The target is a MobA-like NTP transferase domain-containing protein from Eubacteriales, and the sequence used may be a single domain of it. The site was a strand and the helices and loops around it, approached by a nanobody mainly through its CDR3 loop.

Target sequence: MEKIVLILLAAGDSRRFNGNKLLHLFDGKPMYRYLVDEIGKLPETLFEKKIVVTQYQEIMDALGEEGYLVVENHESELGISHSIELGIRAAEAWGDCGFCFAVCDQPYLKGETVRTLVDGFLRSGKGIGCLSCQGELGNPAVFSNRYREELLALEGDVGGRRIIRRHPDDLFLCEVEDGRELVDVDVKKG

Starting nanobody: QVQLVESGGGLVQAGGSLRLSCAASGRTDSIDVMGWFRQAPGKEREIVGAIIWRSGRTYYADSVRGRVTISRDYAQNTVYLQMNSLKPEDTAVYYCAALPVLIRPRQLEAQLAHYWGQGTQVTVSS

A model of the two together, with the target as the first chain:
């Protein structure tokens, strides 16, 4: 079976509000901790390695002690495509692996859903997997290594959704009953 | 593509000092982290220390901390390993490594390195 590396995209725009939401308290807990804690419940064998791409020192310090390889993104203004690139470059140390991209602004996403997505993707024979609820697609998204070059070719504030739309015949959908799991919470004011 | 060439190895008496150099060539503008590793006969390759190319921030393994210094020269694309108070257990082949991703130097491991030099022998006699 293909090995999967988790790439946690935790770098924000350099604009003050988007970059800060992962560190803001949501219901008494920093936003980024919700998904990280859920992933921490999963078997150590689910991911060959966990990588976090971030510019925030608090996240670097915390996840560096929790088994994550910390990759610094000094140029978050280049958009999410740059964070994807950095994650993939770091993942090269683990060979020809698939990539599971997750974002830290989904406080309702359950760890078991992430496991179901990854396990289902691996059994599907498809090259792409993501969550779906009543036709709405969401993160996390999993890509076979064969999409490595297409992922590296993304530019600006364009993420893996662009590739998903190009390859509908190669897409595994992990259906989710509770659509709140796909919701990314925006705490920005103004 | 990056090529790394070590130099400066040799035979030295215990208590002595030695300075290794690693010259980088090719697409050196892509290098974010460089490190020194060593491998004694019959042992696994182990980190000696690492440096962030642009900031100069360093990390040293506990076994050598206080006895080594890593530095770099921007103009010559060269990283150095100064070793002092050498012991016979420092005998090993020393390798330079480079990584084109900015990680914390403390997290550098052999499998993360994208580029390696061919190594230089250091032998410390009693």
């Amino acid at each position: 079976m293909e090995k999967i590396v988790l790439i946690l995209l935790a770098a924000g725009d350099s604009r003050r509000f988007n970059g800060n939401k992962l560190l803001h308290l949501f219901d008494g807990k920093p936003m980024y901790r919700y998904l990280v804690d859920e992933i921490g419940k999963l078997p150590e064998t689910l991911f060959e390695k966990k990588i976090v791409v971030t510019q925030y020192q608090e996240i670097m310090d915390a996840l560096g002690e929790e088994g994550y390889l910390v990759v610094e993104n000094h140029e978050s203004e280049l958009g999410i495509s740059h964070s994807i690139e950095l994650g993939i470059r770091a993942a090269e140390a683990w060979g020809d692996c698939g990539f599971c991209f997750a974002v830290c602004d989904q406080p309702y996403l359950k760890g078991e859903t992430v496991r179901t997505l990854v396990d289902g993707f691996l059994r599907s024979g498809k090259g792409i997997g993501c969550l779906s609820c009543q036709g709405e697609l969401g993160n996390p998204a999993v890509f076979s290594n064969r999409y490595r070059e297409e992922l590296l070719a993304l530019e600006g504030d364009v993420g893996g959704r662009r590739i998903i739309r190009r390859h509908p015949d190669d897409l595994f959908l992990c259906e989710v009953e509770d659509g709140r799991e796909l919701v990314d919470v925006d705490v920005k004011k103004g | 593509q990056v090529q790394l060439v070590e130099s400066g190895g040799g035979l030295v008496q215990a208590g002595g000092s030695l300075r290794l150099s690693c010259a980088a060539s090719g697409r050196t503008d892509s290098i974010d982290v460089m490190g020194w590793f060593r491998q004694a006969p019959g042992k696994e390759r182990e980190i000696v220390g690492a440096i962030i190319w642009r900031s100069g921030r360093t990390y040293y393994a506990d076994s050598v901390r206080g006895r080594v210094t890593i530095s770099r020269d921007y103009a010559q694309n060269t990283v150095y390993l100064q070793m002092n108070s050498l012991k016979p257990e420092d005998t090993a082949v020393y390798y330079c490594a480079a990584l084109p991703v900015l990680i914390r130097p403390r997290q550098l491991e052999a499998q993360l390195a994208h580029y390696w030099g061919q190594g230089t022998q250091v032998t410390v006699s009693s």

All structures and binding effects here were computed, not measured, and may be mistaken. Residues are numbered sequentially along each chain, not by an antibody scheme. Mutations were always in the nanobody, and each step was built on and compared with the running best, initially the starting design.

## Step 1: positions 57, 103 and 112

Changing arginine 57 to tyrosine, isoleucine 103 to methionine and leucine 112 to tyrosine was predicted to be very harmful. Arg57, in CDR2, had formed a salt bridge with the target's Glu72. In CDR3, Ile103 and Leu112 had both rested on target Leu69, with Leu112 also reaching Ala93 and Trp94. The mutant could not be placed reliably, leaving the cause unresolved.

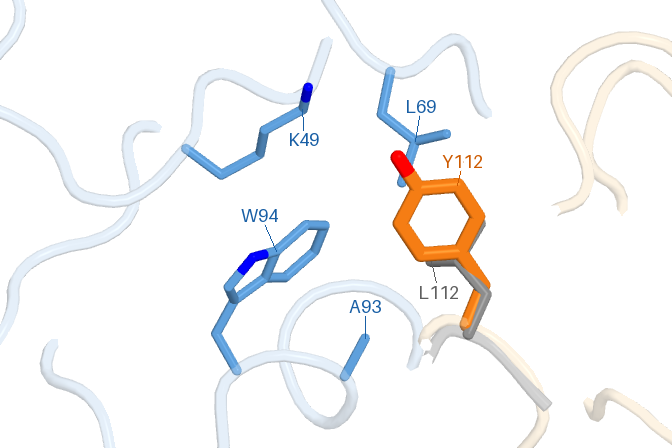
Leucine 112 to tyrosine near target Leu69, Ala93 and Trp94, with the old side chain gray, the new one orange and target residues blue. The close-ups each come from a single predicted structure, whose polar contacts are dashed; the text goes by what most predictions agree on, which may be fewer bonds.

## Step 2: position 104

Arginine 104 to asparagine, in CDR3, was predicted to be harmless, with no real gain. Arginine had hydrogen-bonded to the target's Met60 backbone, paired with Asp61 and leaned on Val70, whereas asparagine only grazed Val70. Those polar bonds were apparently dispensable, perhaps because water competes well for them. The running best stayed as it was.

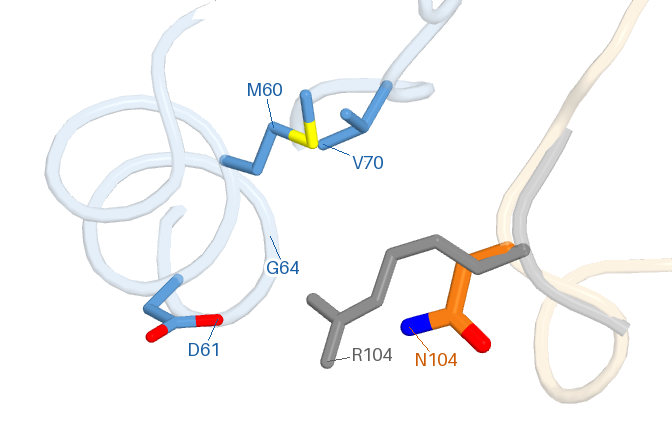
Arginine 104 to asparagine beside target Met60, Asp61 and Val70.

## Step 3: positions 102, 103 and 104

Together, leucine 102 to isoleucine, isoleucine 103 to methionine and arginine 104 to serine were predicted to be severely harmful. This CDR3 stretch had followed the target's strand, with Leu102 lying against Glu72 and bonding to it backbone to backbone. No dependable binding pose emerged, and no single mutation could be blamed.

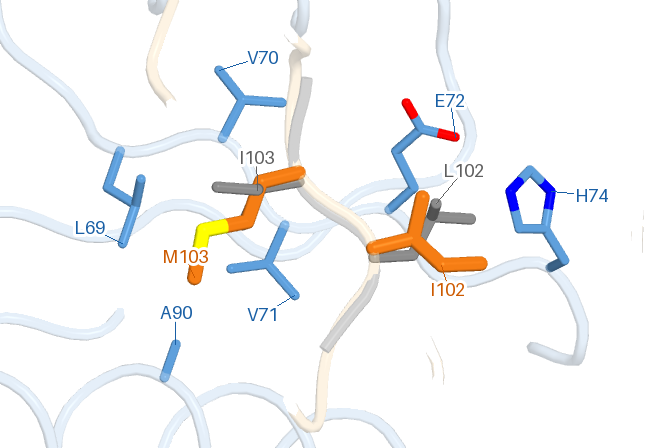
Leucine 102 to isoleucine and isoleucine 103 to methionine along target Leu69, Val70, Val71 and Glu72.

## Step 4: positions 102, 104 and 112

Leucine 102 to phenylalanine, arginine 104 to glycine and leucine 112 to tyrosine were predicted to be highly harmful as a set. Aromatic rings replaced the leucines that had met target Glu72 and the Leu69 patch, while glycine removed the side chain over Val70. Crowding or a looser loop might have been responsible, but the modelled complex was too uncertain to tell.

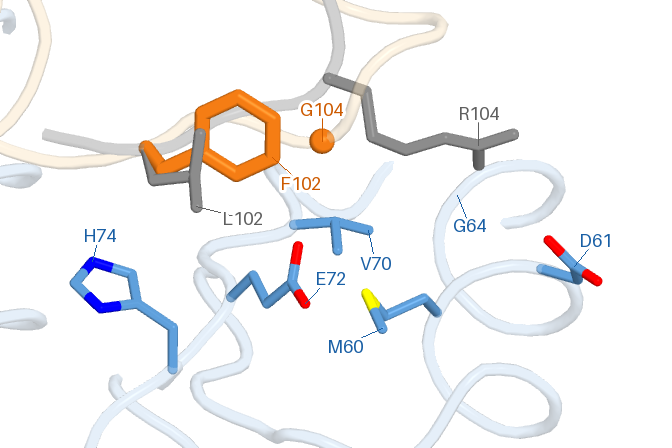
Leucine 102 to phenylalanine and arginine 104 to glycine near target Asp61, Val70 and Glu72.

## Step 5: position 107

Glutamine 107 to tryptophan, in CDR3, was predicted to be very harmful. Glutamine had hydrogen-bonded to the backbone of target Tyr68 and Val70 while lying against Leu69. The bulky ring kept none of this and merely brushed Glu72 in a shifted pose. The nanobody picked up contacts with target His74, Glu75 and Leu86, but its Gln111 and Leu112 left Trp94.

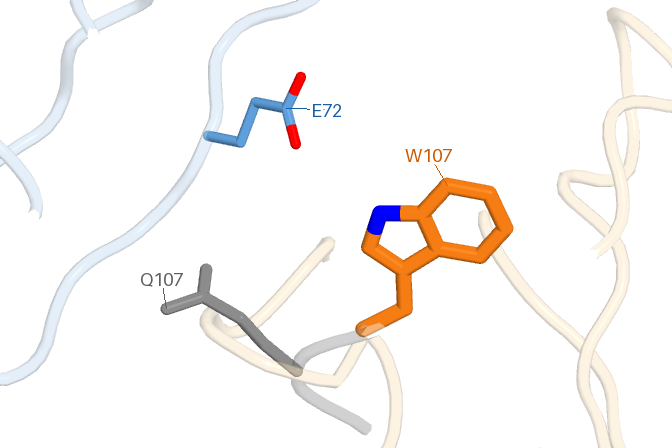
Glutamine 107 to tryptophan near target Glu72, with the old binder laid onto the new pose.

## Step 6: positions 57, 103 and 112

The combination of arginine 57 to phenylalanine, isoleucine 103 to tyrosine and leucine 112 to phenylalanine was predicted to be harmful. Phe57 traded the salt bridge with target Glu72 for contact with His74, Tyr103 added Ala90 to Leu69, and Phe112 held Ala93 and Trp94 but lost Leu69. The nanobody's Gln111 also lost its bond to Ala93. The rings found new surface, but seemingly not enough to repay the losses.

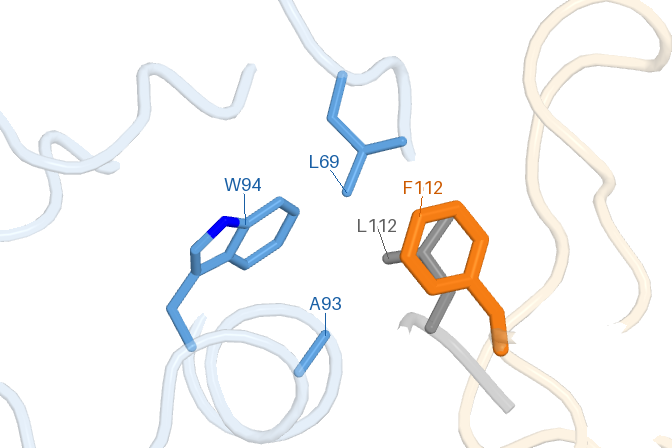
Leucine 112 to phenylalanine beside target Leu69, Ala93 and Trp94.

## Step 7: position 107

Glutamine 107 to phenylalanine was predicted to be strongly harmful. A phenyl ring cannot supply the hydrogen bonds glutamine had made to the target's Tyr68 and Val70 backbone, which may be why the nanobody found no convincing placement.

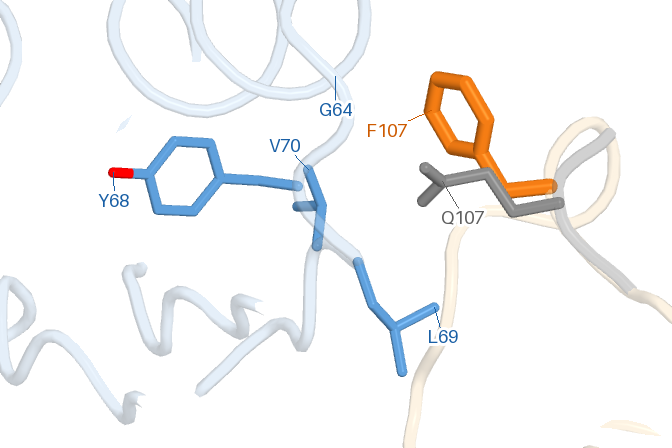
Glutamine 107 to phenylalanine near target Tyr68, Leu69 and Val70.

## Step 8: position 104

Arginine 104 to leucine was predicted to be helpful, and the mutant became the running best. Like asparagine, leucine gave up the bonds to target Met60 and Asp61, but it sat firmly against Val70. Covering that valine with a compact hydrophobic group appeared to matter more than pairing charges.

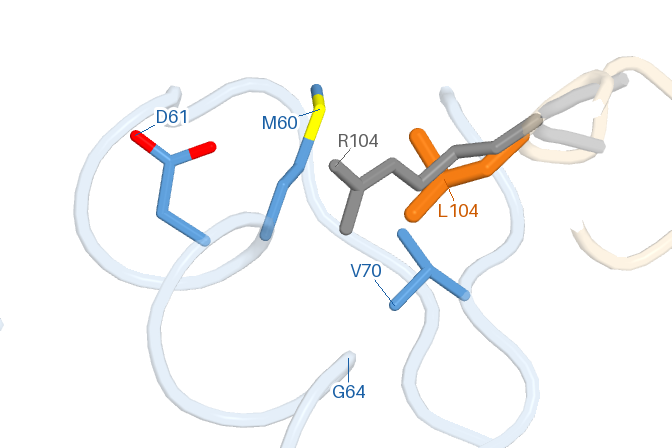
Arginine 104 to leucine beside target Met60, Asp61 and Val70.

## Step 9: position 107

With glutamine 107 changed to lysine, the effect was predicted to be very harmful, and no trustworthy pose remained. Lysine can donate hydrogen bonds, but it is charged and cannot accept them. The target's backbone at Tyr68 and Val70 probably suited the reach and dual bonding ability of glutamine's neutral amide.

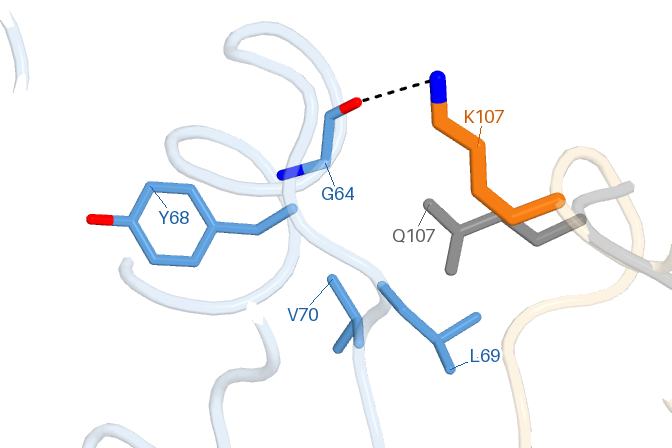
Glutamine 107 to lysine near target Tyr68, Leu69 and Val70.

## Step 10: position 100

Proline 100 to isoleucine, in CDR3, was predicted to be helpful and was carried forward. Proline had made no lasting contact, while isoleucine lay against target Arg89, whose long side chain offers nonpolar surface. The nanobody's Val101 moved from target Val71 to Leu86, and its His114 exchanged a hydrogen bond with Glu92 for one with the Arg89 backbone. Removing the rigid proline may have let the loop settle against this helix.

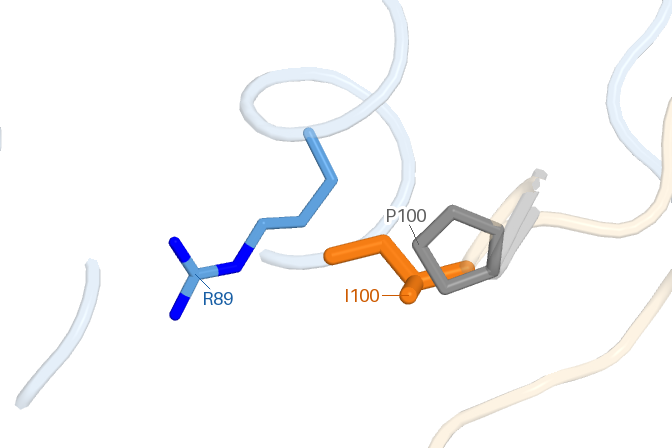
Proline 100 to isoleucine beside target Arg89.

## Step 11: position 107

Glutamine 107 to leucine was predicted to be severely harmful. Leucine touched target Leu69 and Val70 but could not hydrogen-bond to the backbone there. Since it is close to glutamine in size, the result suggested that this position needed the amide itself and that hydrophobic contact was no substitute.

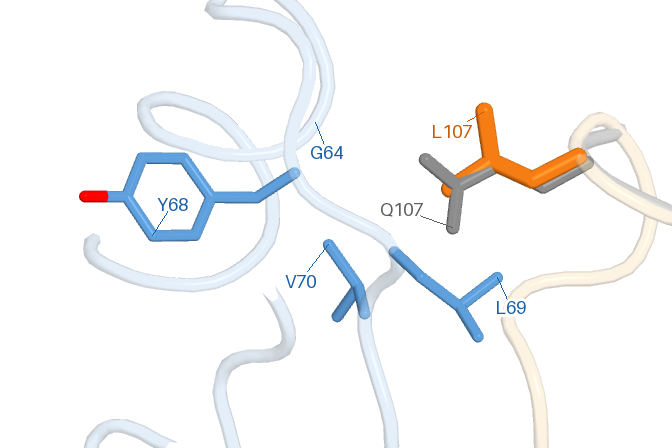
Glutamine 107 to leucine beside target Tyr68, Leu69 and Val70.

## Step 12: positions 32, 106 and 111

Aspartate 32 to glutamate, arginine 106 to tyrosine and glutamine 111 to methionine were jointly predicted to be harmless, though no improvement, and were not kept. In CDR1, Asp32 had hardly reached target His74; the longer glutamate lay against it and formed a hydrogen bond, but approached the like-charged Glu75. In CDR3, Tyr106 lost the salt bridge with target Glu65 and only skimmed Gly64. Met111 stayed on Ala93 and Trp94 without glutamine's bond to the Ala93 backbone. Gains and losses may have cancelled.

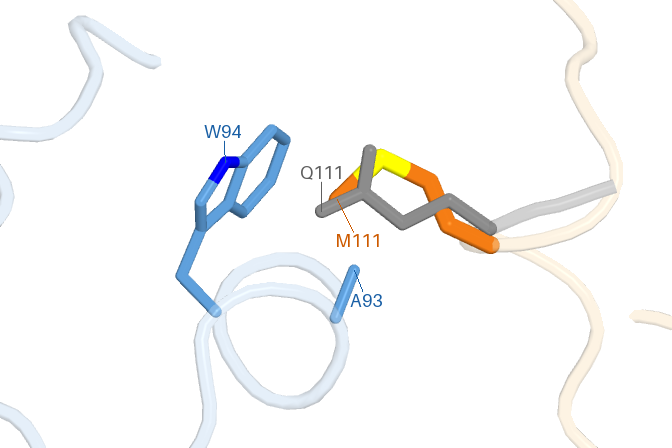
Glutamine 111 to methionine beside target Ala93 and Trp94.

## Step 13: positions 32, 33 and 111

Aspartate 32 to glutamate, valine 33 to isoleucine and glutamine 111 to asparagine were predicted to be helpful together, and all entered the running best. Glu32 again bonded to and lay against target His74, this time with no close approach to Glu75. Position 33, in CDR1, had no persistent target contact before or after. The shorter Asn111 still touched Ala93 but gave up its backbone and Trp94, while the nanobody's Leu112 regained contact with Ala93. The His74 bond was a plausible contributor, but no mutation was tested alone.

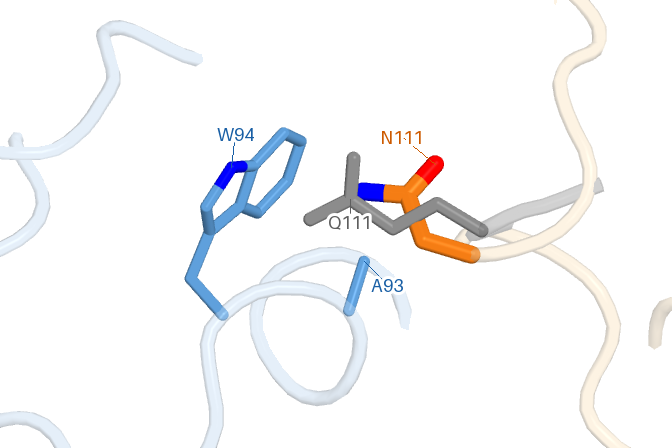
Glutamine 111 to asparagine near target Ala93 and Trp94.

## Step 14: position 101

Valine 101 to lysine, in CDR3, was predicted to be highly harmful. Valine had nestled among target Leu86, Arg89 and Ala90, and the mutant could not be positioned with any certainty. A long, positive side chain was probably ill suited to a largely nonpolar spot bordered by arginine.

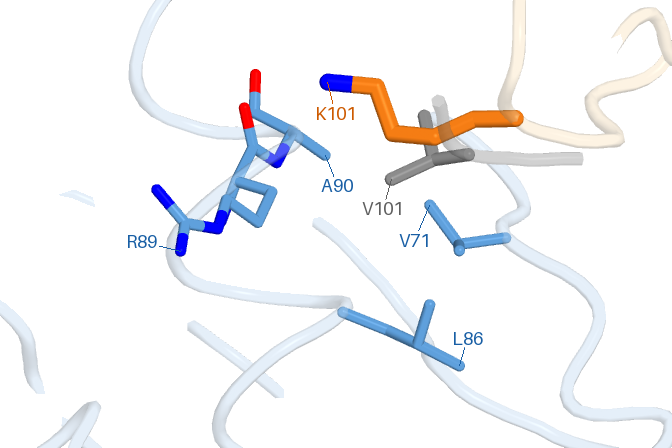
Valine 101 to lysine near target Leu86, Arg89 and Ala90.

## Step 15: positions 101, 102 and 106

Valine 101 to leucine, leucine 102 to isoleucine and arginine 106 to lysine were predicted to be harmful in combination. Each kept its target partners: Leu101 the Leu86, Arg89 and Ala90 patch, Ile102 the backbone bond and contact with Glu72, and Lys106 the salt bridge with Glu65. Ile102 also reached target His74, while the nanobody's Glu32 and CDR2 residue Arg54 lost their hydrogen bonds to it. Disturbance around that histidine may have been the cost.

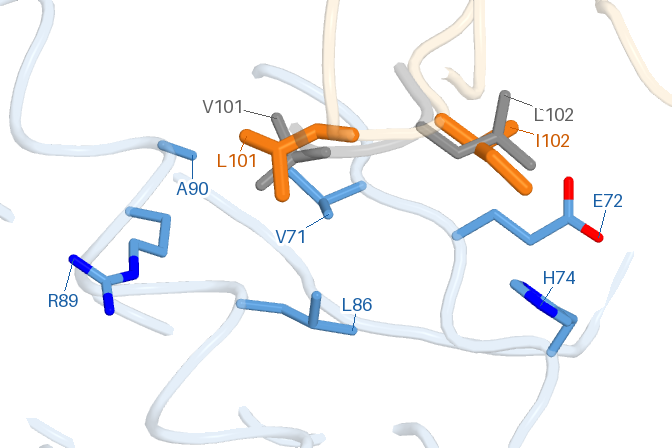
Valine 101 to leucine and leucine 102 to isoleucine near target Glu72, His74, Leu86, Arg89 and Ala90.

## Step 16: position 111

Asparagine 111 to serine was predicted to be harmless, with no advantage, so asparagine stayed. Serine scarcely reached target Ala93, the nanobody's Leu112 slipped off that residue, and its Arg54 lost the bond to His74. These contacts seemed to contribute little on their own.

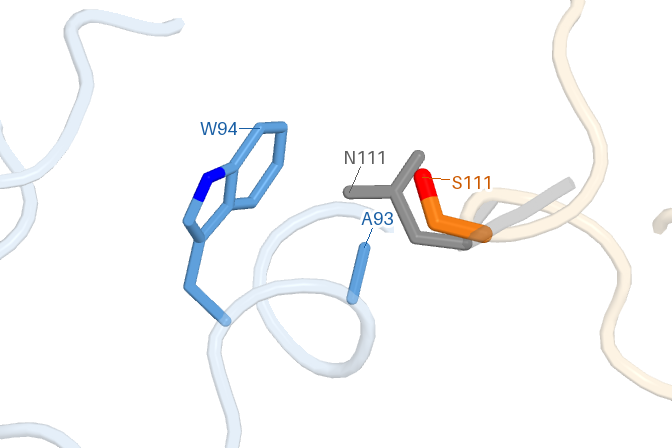
Asparagine 111 to serine near target Ala93 and Trp94.

## Step 17: positions 100, 102 and 112

Isoleucine 100 back to proline, leucine 102 to alanine and leucine 112 to glutamine were predicted to be very harmful. Pro100 left target Arg89, Ala102 kept only the backbone bond to Glu72, and Gln112 touched Ala93 without covering Leu69 or Trp94. The nanobody's Val101 also slid from Leu86 and Ala90 to Val71. New hydrogen bonds to the backbone of target Val70 and Ala93 apparently could not offset so much lost hydrophobic contact.

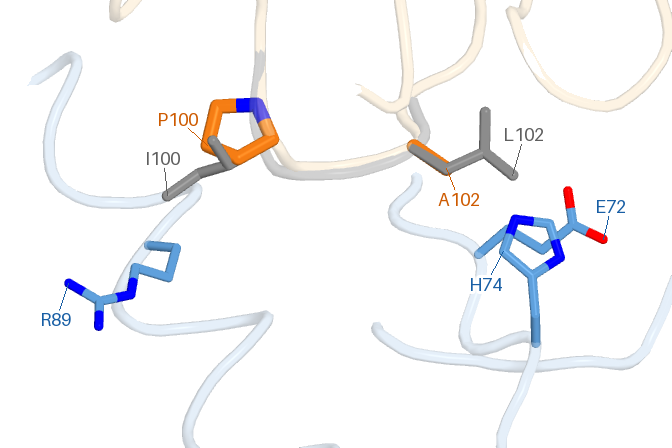
Leucine 102 to alanine and isoleucine 100 to proline near target Glu72, His74 and Arg89.

## Step 18: positions 101, 102 and 106

Changing valine 101 to isoleucine, leucine 102 to alanine and arginine 106 to serine was predicted to be harmful. Ile101 retained target Ala90 but not Leu86 or Arg89, Ala102 again held Glu72 through the backbone alone, and Ser106 lost the salt bridge with Glu65. Every site gave something up, so the share of each remained unknown.

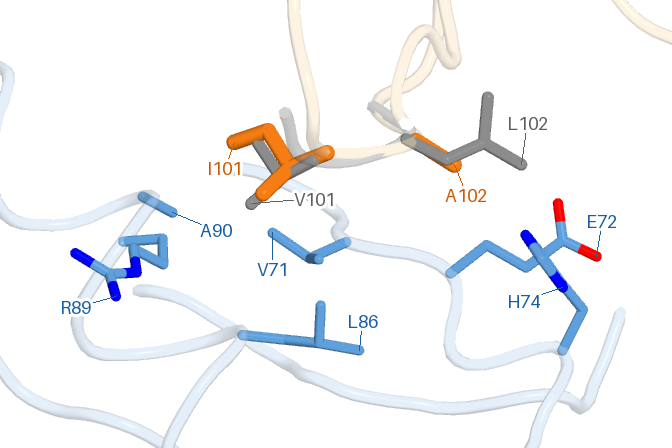
Valine 101 to isoleucine and leucine 102 to alanine near target Glu72, Leu86, Arg89 and Ala90.

## The resulting design

The best design overall came from step 13 and carried Glu32, Ile33, Ile100, Leu104 and Asn111. It was predicted to bind far better than the start, with a confidently modelled interface.

Final nanobody: QVQLVESGGGLVQAGGSLRLSCAASGRTDSIEIMGWFRQAPGKEREIVGAIIWRSGRTYYADSVRGRVTISRDYAQNTVYLQMNSLKPEDTAVYYCAALIVLILPRQLEANLAHYWGQGTQVTVSS

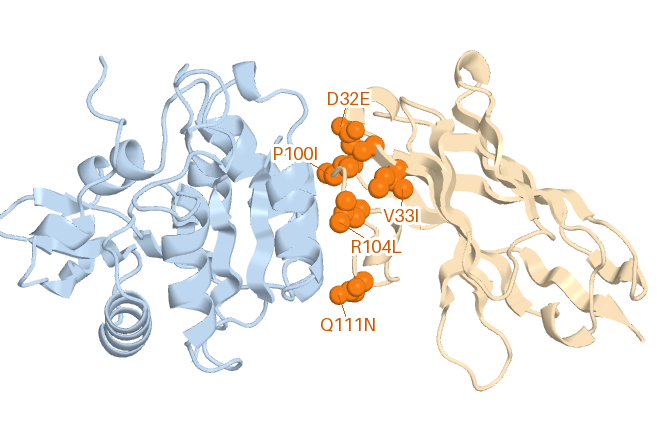
The whole final complex, with the target pale blue, the nanobody pale orange and side chains that differ from the start as orange spheres.

## What the target wants

The predictions favored a CDR3 that hydrogen-bonded to the backbone of the target's strand and covered nearby surface with aliphatic side chains. The nanobody's Gln107, bonded to target Tyr68 and Val70, was the clearest requirement: tryptophan, phenylalanine, lysine and leucine were each predicted to be very harmful there. Single mutations also supported Leu104 on target Val70, Ile100 on Arg89, and Val101 rather than a lysine among Leu86, Arg89 and Ala90.

Evidence from combined mutations was less direct. It favored keeping the nanobody's Leu102 against target Glu72, Ile103 on Leu69, and Leu112 across Leu69, Ala93 and Trp94. At the edges, it was consistent with Glu32 reaching target His74 and Arg106 pairing with Glu65. Position 111 was tolerant, and the salt bridge to target Asp61 was expendable. The predictions argued against replacing Gln107, putting a positive charge at 101, or using combinations that swapped the aliphatic core of CDR3 for aromatic, tiny or polar residues.